# Designing a minibinder for RecX

The target is the regulatory protein RecX from Bacteroidota.

Target sequence: MKTERAYSIEEAKRKLEGYCAYQDRCHKEVVAKLREMRMIPEAIDQIVVHLIQENFLNEERFAQSFARGKFSIKKWGRNRIVSELKQRNISKYNIATALKEIDPEDYLKTLDALAEKRLAQITERNPQKRKKKLADYLLYRGWESHLVYEKLKELVP

Starting binder: MSRRTARVARRALRRAARLVSRRATPSQARVLARRAERQLRIAMDAMDDDPDFDPDDPETEELISAYVNVLKQVRALEEYAASQ

Structure prediction before any mutation:
């Protein structure tokens, strides 16, 4: 456990298979895990190729799962989801595919519900300050400016 | 939120603000925007992971507002970088 015993390539493969099976992983996470295990670059390359070939590591699947989870559970807007996927070195193609996992109608309904819930929590009475607090919260969660400000016009005349 | 969370978020936001305020060429701006966005992510993750996160708390609202202000500057910097 706290031992510094080196992993063989085969031991590392088995460990990473479990790591990926537990939860979809991106390439960046897998490489970081292998570096933590003190694997040298050549071994890392071999193990990553293995994981891809055996479909333990699939960046399209990771991106889709990420987008679904962050939208459905955290209510993140697309800007935040895209930013997080870019930080994980996910390709533009896989980001585009991942965003298709979010139904456009569900997206707008979620924004409506989130905005109404937040507005009900804001005790500030000044209309301009209420607008700012609502806008800041929605923008912080990654919702697009044009959607946020249109929603503000609807909810805080 | 905890005092530790607030300290982490403030430090990250200050670092991001300094990065986006630098004078830069378009190619330098691309690097600065990426670094600033990483700092924004550190602040966001710290706040999201705190079980006492409360958007109605004045300190939390101040941090959210600062985050949004810096995010706007990051986006402006990205747009400048893309002007090449």
């Amino acid at each position: 456990m706290k031992t510094e015993r080196a992993y063989s390539i085969e031991e590392a493969k088995r460990k990473l298979e479990g790591y990926c099976a537990y939860q979809d992983r991106c390439h960046k996470e897998v490489v970081a895990k292998l570096r933590e295990m003190r694997m040298i670059p050549e071994a890392i390359d071999q193990i990553v190729v293995h994981l891809i070939q055996e479909n333990f590591l699939n960046e399209e699947r990771f991106a889709q799962s990420f987008a679904r989870g962050k939208f459905s559970i955290k209510k993140w807007g697309r800007n935040r989801i895209v930013s997080e996927l870019k930080q994980r070195n996910i390709s533009k193609y896989n980001i585009a595919t991942a965003l298709k996992e979010i139904d456009p109608e569900d997206y707008l309904k979620t924004l409506d519900a989130l905005a109404e819930k937040r507005l009900a929590q804001i005790t500030e009475r000044n209309p301009q300050k209420r607008k700012k607090k609502l806008a800041d919260y929605l923008l912080y969660r990654g919702w697009e400016s044009h959607l946020v400000y249109e929603k503000l016009k609807e909810l805080v005349p | 939120m905890s005092r530790r969370t607030a300290r982490v978020a403030r430090r990250a936001l200050r670092r991001a603000a300094r990065l986006v305020s630098r004078r830069a060429t378009p190619s330098q701006a691309r690097v600065l925007a990426r670094r600033a966005e990483r700092q924004l992510r550190i602040a966001m993750d710290a706040m999201d992971d705190d079980p006492d996160f409360d958007p109605d708390d004045p300190e939390t609202e101040e941090l959210i507002s600062a985050y949004v202000n810096v995010l706007k500057q990051v986006r402006a910097l990205e747009e400048y970088a893309a002007s090449q």

Every structure and binding outcome here is a computational prediction, and none comes from an experiment.

## Helix 2 and its neighbors

Problem: What does changing binder arginine 41 to glutamate do?

Solution: The swap is predicted to be helpful, and this variant becomes the working design. Like arginine, Glu41 on helix 2 rests against target Glu84 and Gln87. It adds a salt bridge to target Arg88, which probably outweighs repulsion from Glu84.

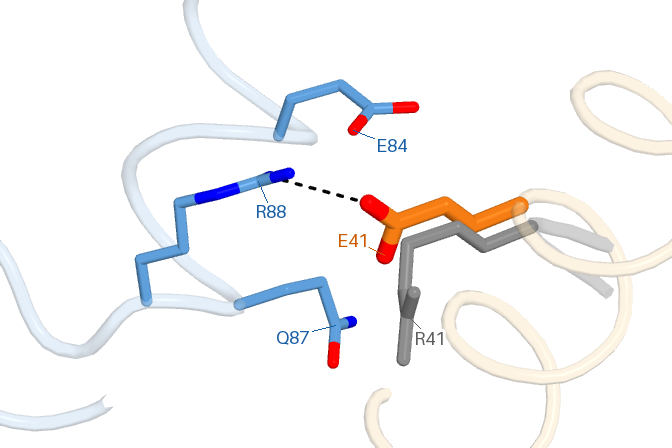
Arginine 41 to glutamate beside Glu84, Gln87 and Arg88, with the old side chain gray, the new one orange and target residues blue. Only one of the repeated predictions is pictured each time, with dashes for its possible hydrogen bonds; the text follows the consensus of the predictions, so the two can differ.

Problem: How does the binder fare with glutamate 37 to aspartate, proline 55 to alanine, glutamate 61 to glutamine and tyrosine 67 to lysine?

Solution: It ranks far lower, with no reliable placement on RecX. The original residues meet target Ser83, Arg118 and Tyr137, Lys133, and Tyr140, in that order. The swaps shorten a hydrogen-bonding side chain, loosen a loop, remove a charge and replace a ring, so blame cannot be assigned.

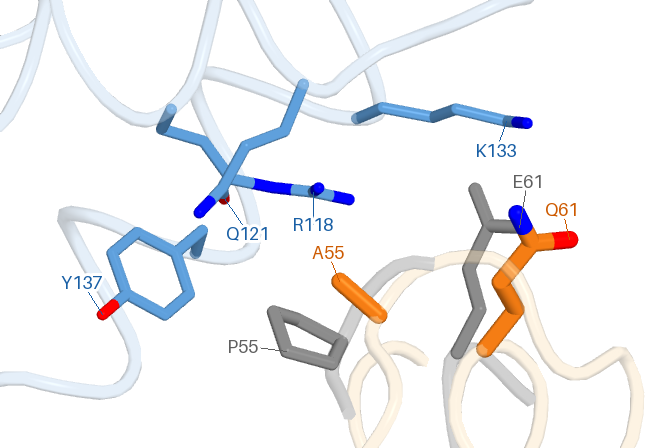
Proline 55 to alanine and glutamate 61 to glutamine, overlaid on the earlier pose near target Arg118, Lys133 and Tyr137.

Problem: What follows from arginine 34 to lysine, methionine 47 to proline, aspartate 56 to glutamate and lysine 72 to valine?

Solution: The calculation strongly disfavors this variant and cannot dock it convincingly. Proline may disrupt helix 2 where Met47 lies against target Tyr140. However, Arg34's hydrogen bonds and Asp56's salt bridge to target Arg118 are also at stake.

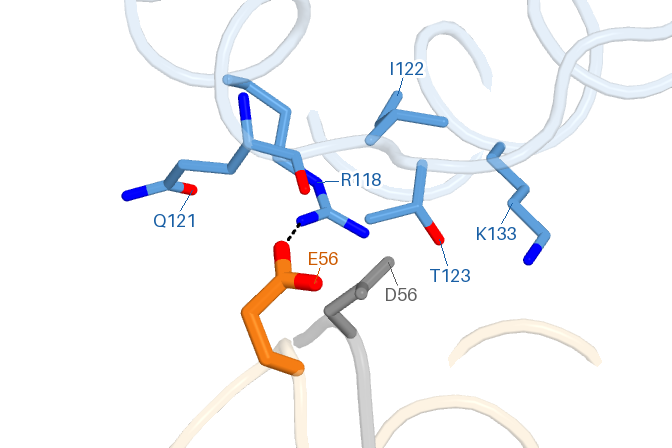
Aspartate 56 to glutamate near target Arg118, Thr123 and Lys133.

Problem: What about arginine 38 to leucine with valine 68 to leucine?

Solution: This is a much poorer predicted binder, and its position is uncertain. Val68 on helix 3 nestles against target Asp136, Leu139 and Tyr140, where leucine may be too large. Losing Arg38, which sits near the like-charged target Lys28, could also contribute.

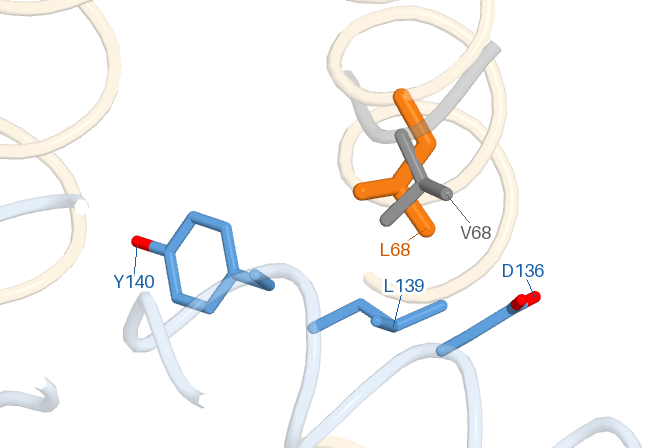
Valine 68 to leucine beside target Asp136, Leu139 and Tyr140.

Problem: How do glutamate 37 to arginine, glutamate 41 to arginine, methionine 44 to leucine and glutamate 61 to aspartate combine?

Solution: Binding is far less likely, by the model, and no dependable complex emerges. Reverting position 41 removes the acidic partner of target Arg88, while the other swaps alter residues touching target Ser83, Arg80, Tyr140 and Lys133. Their effects cannot be separated.

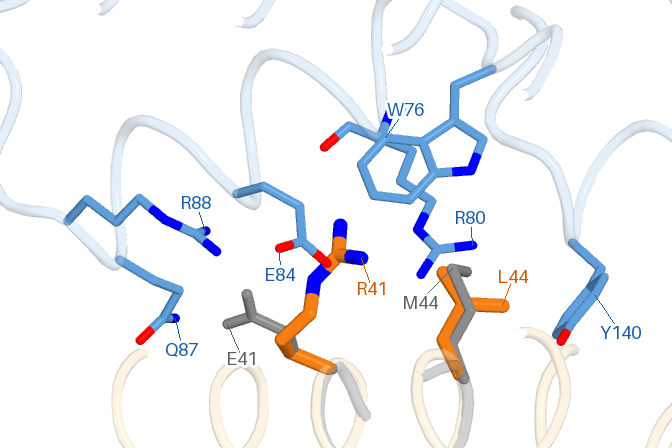
Glutamate 41 to arginine and methionine 44 to leucine, overlaid on the earlier pose near target Arg80, Glu84, Arg88 and Tyr140.

## Around target Arg80 and Tyr140

Problem: What does methionine 44 to glutamine do alone?

Solution: It is predicted to be harmful. Gln44 on helix 2 keeps methionine's packing against target Arg80 and Tyr140, and adds hydrogen bonds to Arg80 and the Tyr140 backbone. The contacts do not explain the drop.

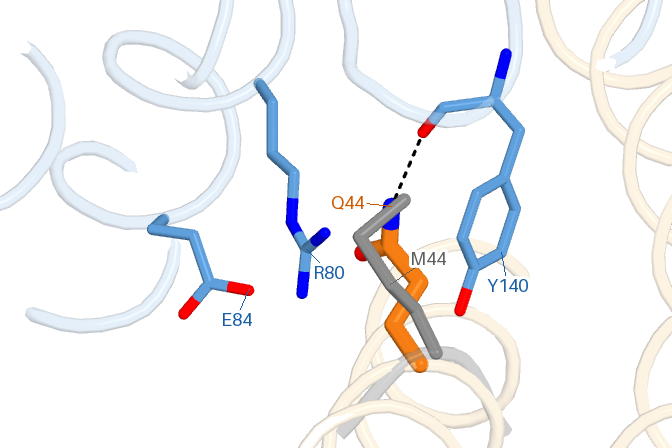
Methionine 44 to glutamine beside target Arg80 and Tyr140.

Problem: What results from glutamate 37 to aspartate, aspartate 45 to glutamate, isoleucine 64 to tyrosine and tyrosine 67 to histidine?

Solution: The variant ranks far lower and lacks a trustworthy pose. Ile64 and Tyr67 on helix 3 both lean on target Tyr140, so a bulkier residue and a smaller ring might spoil that fit. The acidic swaps facing target Ser83 and Arg80 remain possible causes.

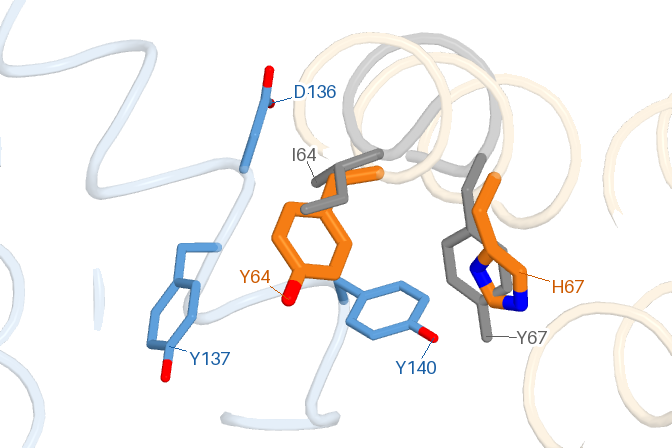
Isoleucine 64 to tyrosine and tyrosine 67 to histidine near target Asp136, Tyr137 and Tyr140.

Problem: How do arginine 34 to leucine and aspartate 45 to arginine affect helix 2?

Solution: Together they are predicted to be harmless, but the working design stays. Leu34 merely grazes target Gln87, losing hydrogen bonds to Lys86, Gln87 and Asn89. Position 45 gives up its salt bridge to target Arg80 but escapes repulsion from Glu84. These contacts seem dispensable, unless the effects cancel.

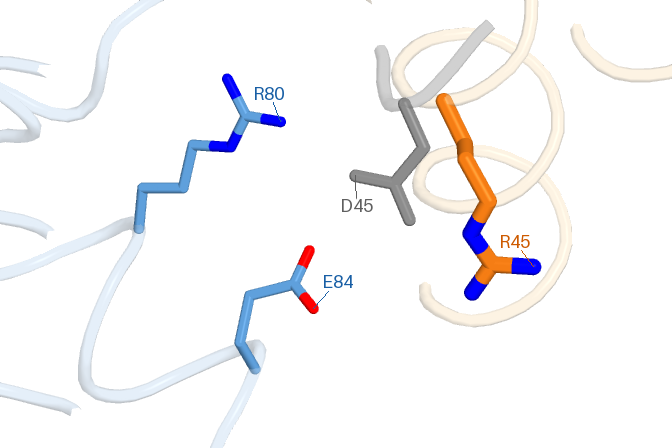
Aspartate 45 to arginine near target Arg80 and Glu84.

## The binder loop and helix 3

Problem: What happens with proline 55 to tryptophan and serine 65 to asparagine?

Solution: The pair is heavily disfavored by the calculation, leaving the docking unresolved. Pro55 in the loop fits against target Arg118 and Tyr137, its backbone hydrogen-bonding to Arg118, while Ser65 bonds to target Lys132. Either larger replacement could crowd its site.

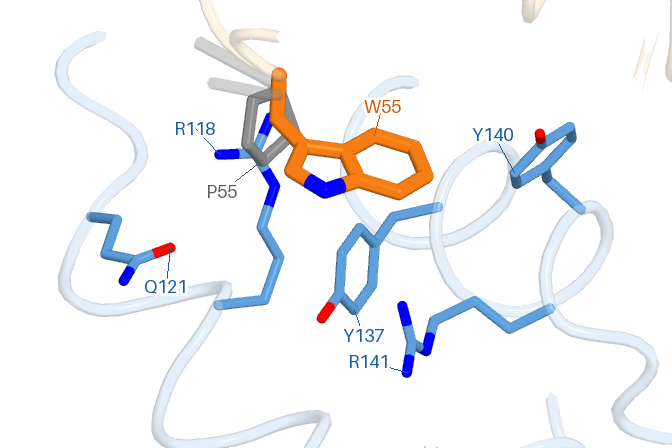
Proline 55 to tryptophan near target Arg118, Tyr137 and Tyr140.

Problem: What is the effect of tyrosine 67 to phenylalanine?

Solution: The ranking barely moves, and the swap is not kept. Both rings lie against target Tyr140, suggesting that the binder's hydroxyl contributes little.

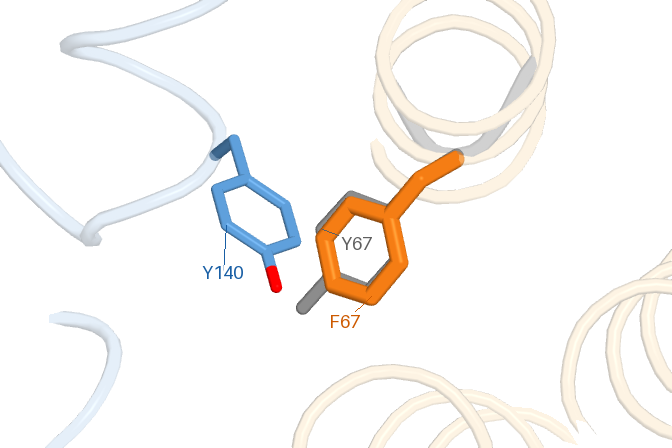
Tyrosine 67 to phenylalanine beside target Tyr140.

Problem: Where do aspartate 52 to glycine and glutamate 61 to serine leave the binder?

Solution: It ranks higher and becomes the working design. Loop position 52 makes no lasting target contact either way. Ser61 on helix 3 only brushes target Lys133, losing glutamate's salt bridge, while binder Ser65 gains a hydrogen bond to target Asp136. The helix may seat better, but neither swap can be credited alone.

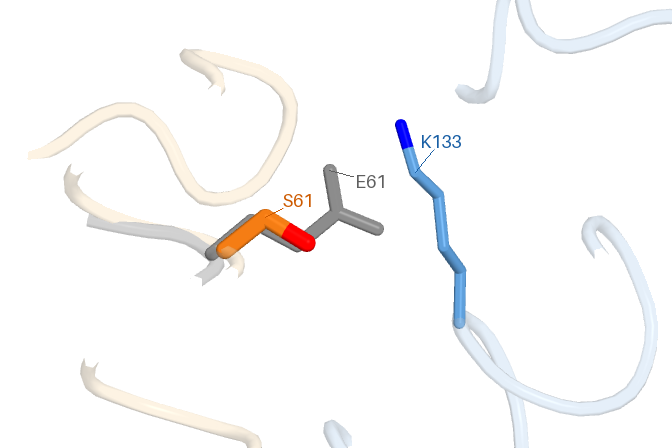
Glutamate 61 to serine beside target Lys133.

## Charge and shape across the interface

Problem: What comes of glutamate 41 to arginine, aspartate 48 to arginine, serine 65 to threonine and alanine 66 to arginine?

Solution: This variant is much less likely to bind, by the model, which cannot place it reliably. Asp48 pairs with target Arg80 and hydrogen-bonds to Tyr140, and Glu41 pairs with target Arg88. Reversing their charges plausibly creates repulsion, although the helix 3 swaps may also matter.

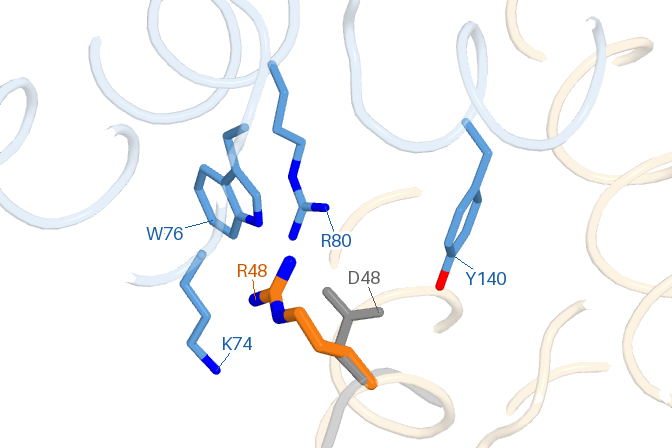
Aspartate 48 to arginine, overlaid on the earlier pose near target Arg80 and Tyr140.

Problem: How does methionine 44 to glutamine fare now, alongside Gly52 and Ser61?

Solution: It is predicted to be neutral and is not adopted. Gln44 makes the same contacts with target Arg80 and Tyr140 as before, so its effect may depend on the rest of the binder.

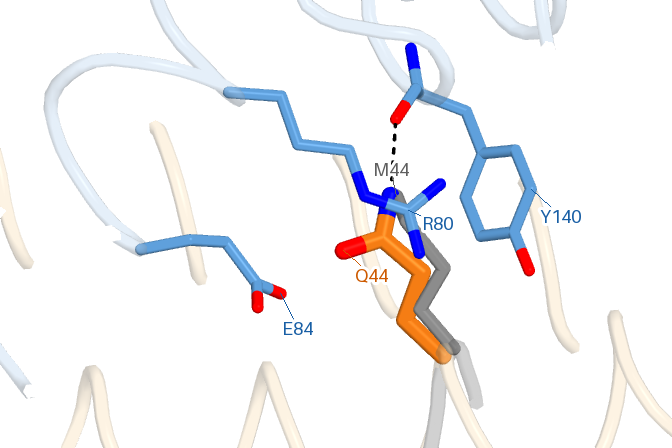
Methionine 44 to glutamine near target Arg80, Glu84 and Tyr140.

Problem: What do aspartate 45 to phenylalanine and aspartate 49 to glutamate do?

Solution: They give a far poorer predicted binder. Neither new helix 2 residue steadily touches RecX. The salt bridge from position 45 to target Arg80 disappears, but the Arg45 variant lost it without penalty, so the contacts leave this unexplained.

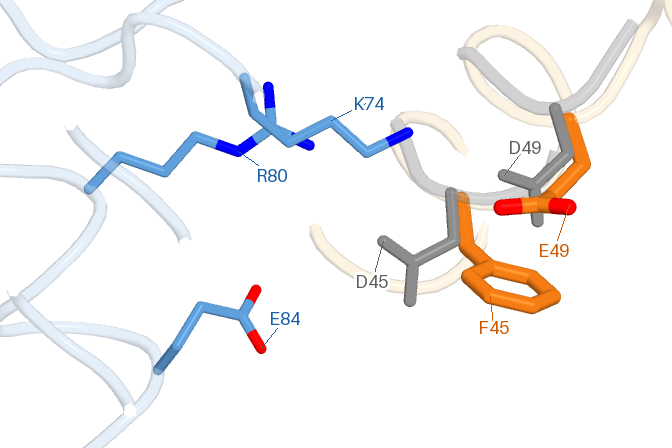
Aspartate 45 to phenylalanine and aspartate 49 to glutamate near target Lys74, Arg80 and Glu84.

Problem: And methionine 44 to leucine, by itself?

Solution: The swap is predicted to be very harmful, although Leu44 still touches target Arg80 and Tyr140. Perhaps leucine's earlier branching fits less well than the longer, more flexible methionine or glutamine.

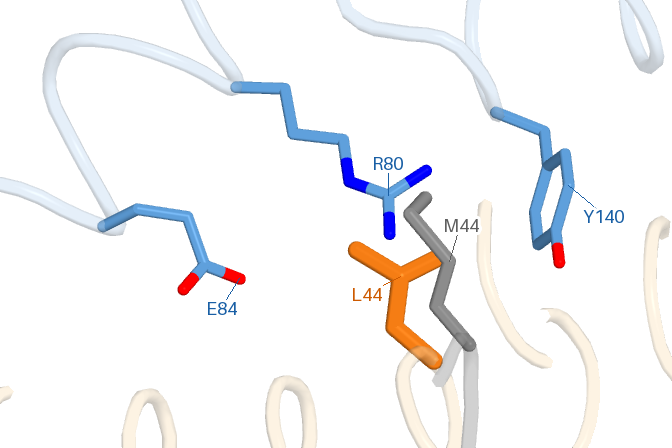
Methionine 44 to leucine beside target Arg80 and Tyr140.

Problem: What does aspartate 56 to serine do in the loop?

Solution: The variant ranks about level, so Asp56 stays. Salt bridges to target Arg118 and Lys133 and a hydrogen bond to Thr123 give way to a hydrogen bond to Arg118. New contacts may compensate: binder Asp49 pairs with target Lys74, and binder Ile64 reaches target Tyr137.

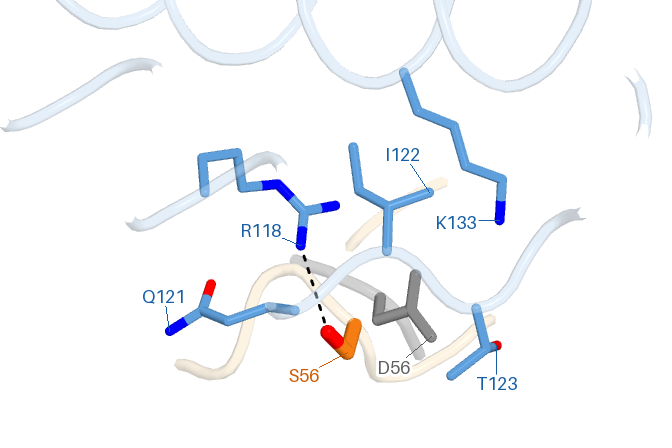
Aspartate 56 to serine near target Arg118, Thr123 and Lys133.

Problem: How do methionine 44 to glutamine, aspartate 45 to glutamate, tyrosine 67 to phenylalanine and tyrosine 80 to glutamate act together?

Solution: The calculation favors this variant, which becomes the working design. Gln44 hydrogen-bonds to target Arg80 and the Tyr140 backbone, and Phe67 keeps the ring contact, yet neither helped alone. Glu45 leaves both target Arg80 and Glu84, and binder position 80 stays off the interface. The source of the gain is unclear.

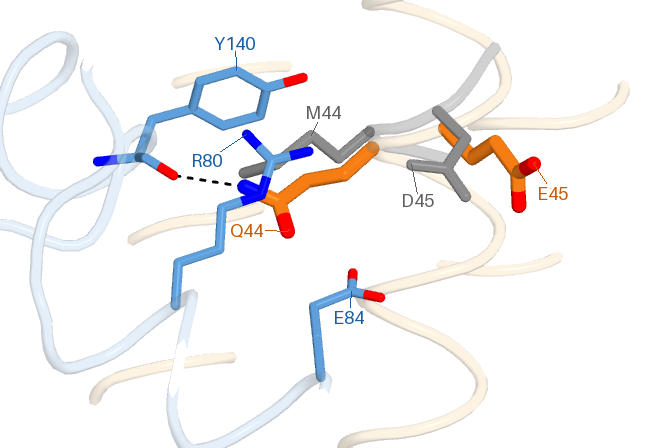
Methionine 44 to glutamine and aspartate 45 to glutamate near target Arg80, Glu84 and Tyr140.

Problem: What happens with glutamate 37 to glutamine, glutamine 44 to tyrosine, aspartate 56 to lysine and phenylalanine 67 to leucine?

Solution: The ranking falls sharply, and no credible pose is found. Lys56 would bring positive charge toward target Arg118 and Lys133, while Tyr44 and Leu67 would reshape the packing around target Tyr140. No single cause is isolated.

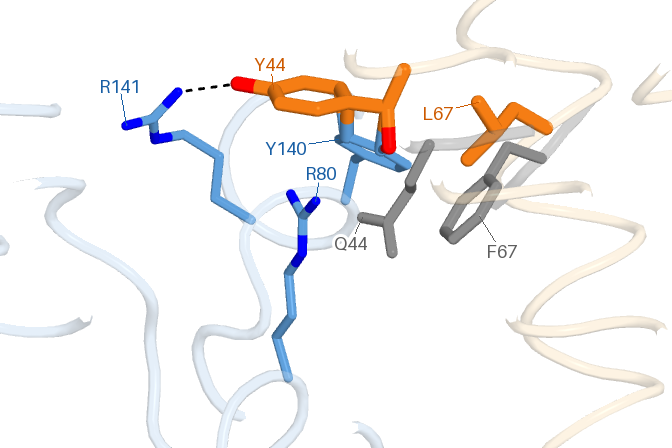
Glutamine 44 to tyrosine and phenylalanine 67 to leucine near target Arg80 and Tyr140.

## What RecX wants from a binder

The best design carries Glu41, Gln44, Glu45, Gly52, Ser61, Phe67 and Glu80. It ranks far above the start, with a confidently predicted interface.

Its sequence: MSRRTARVARRALRRAARLVSRRATPSQARVLARRAERQLEIAQEAMDDDPGFDPDDPETSELISAFVNVLKQVRALEEEAASQ

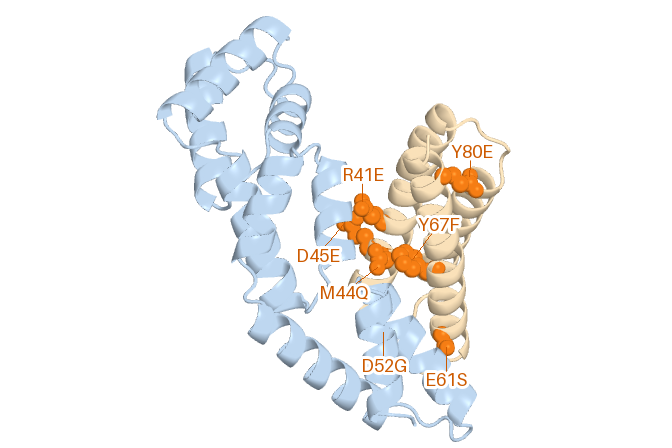
The whole complex, with the target pale blue, the binder pale orange and side chains that differ from the start as orange spheres.

The predictions favor surrounding target Tyr140 with the binder's nonpolar Met47, Ile64 and Val68, an aromatic ring at 67, and glutamine or methionine at 44. They retain binder Asp48 against target Arg80, Pro55 against Arg118 and Tyr137, Glu37 against Ser83, and the small, polar Ser65 against Lys132 and Asp136. Binder position 56 accepts aspartate or serine. Glutamate is favored over arginine at 41, although its bridge to target Arg88 is absent from the best design's model. Salt bridges from binder positions 45 and 61 appear optional.

The clearest thing to avoid is leucine at 44. The calculations also disfavor proline within helix 2, larger residues at 55, 64, 65 and 68, and positive charge at 48 or 56, though only in variants that combine several swaps.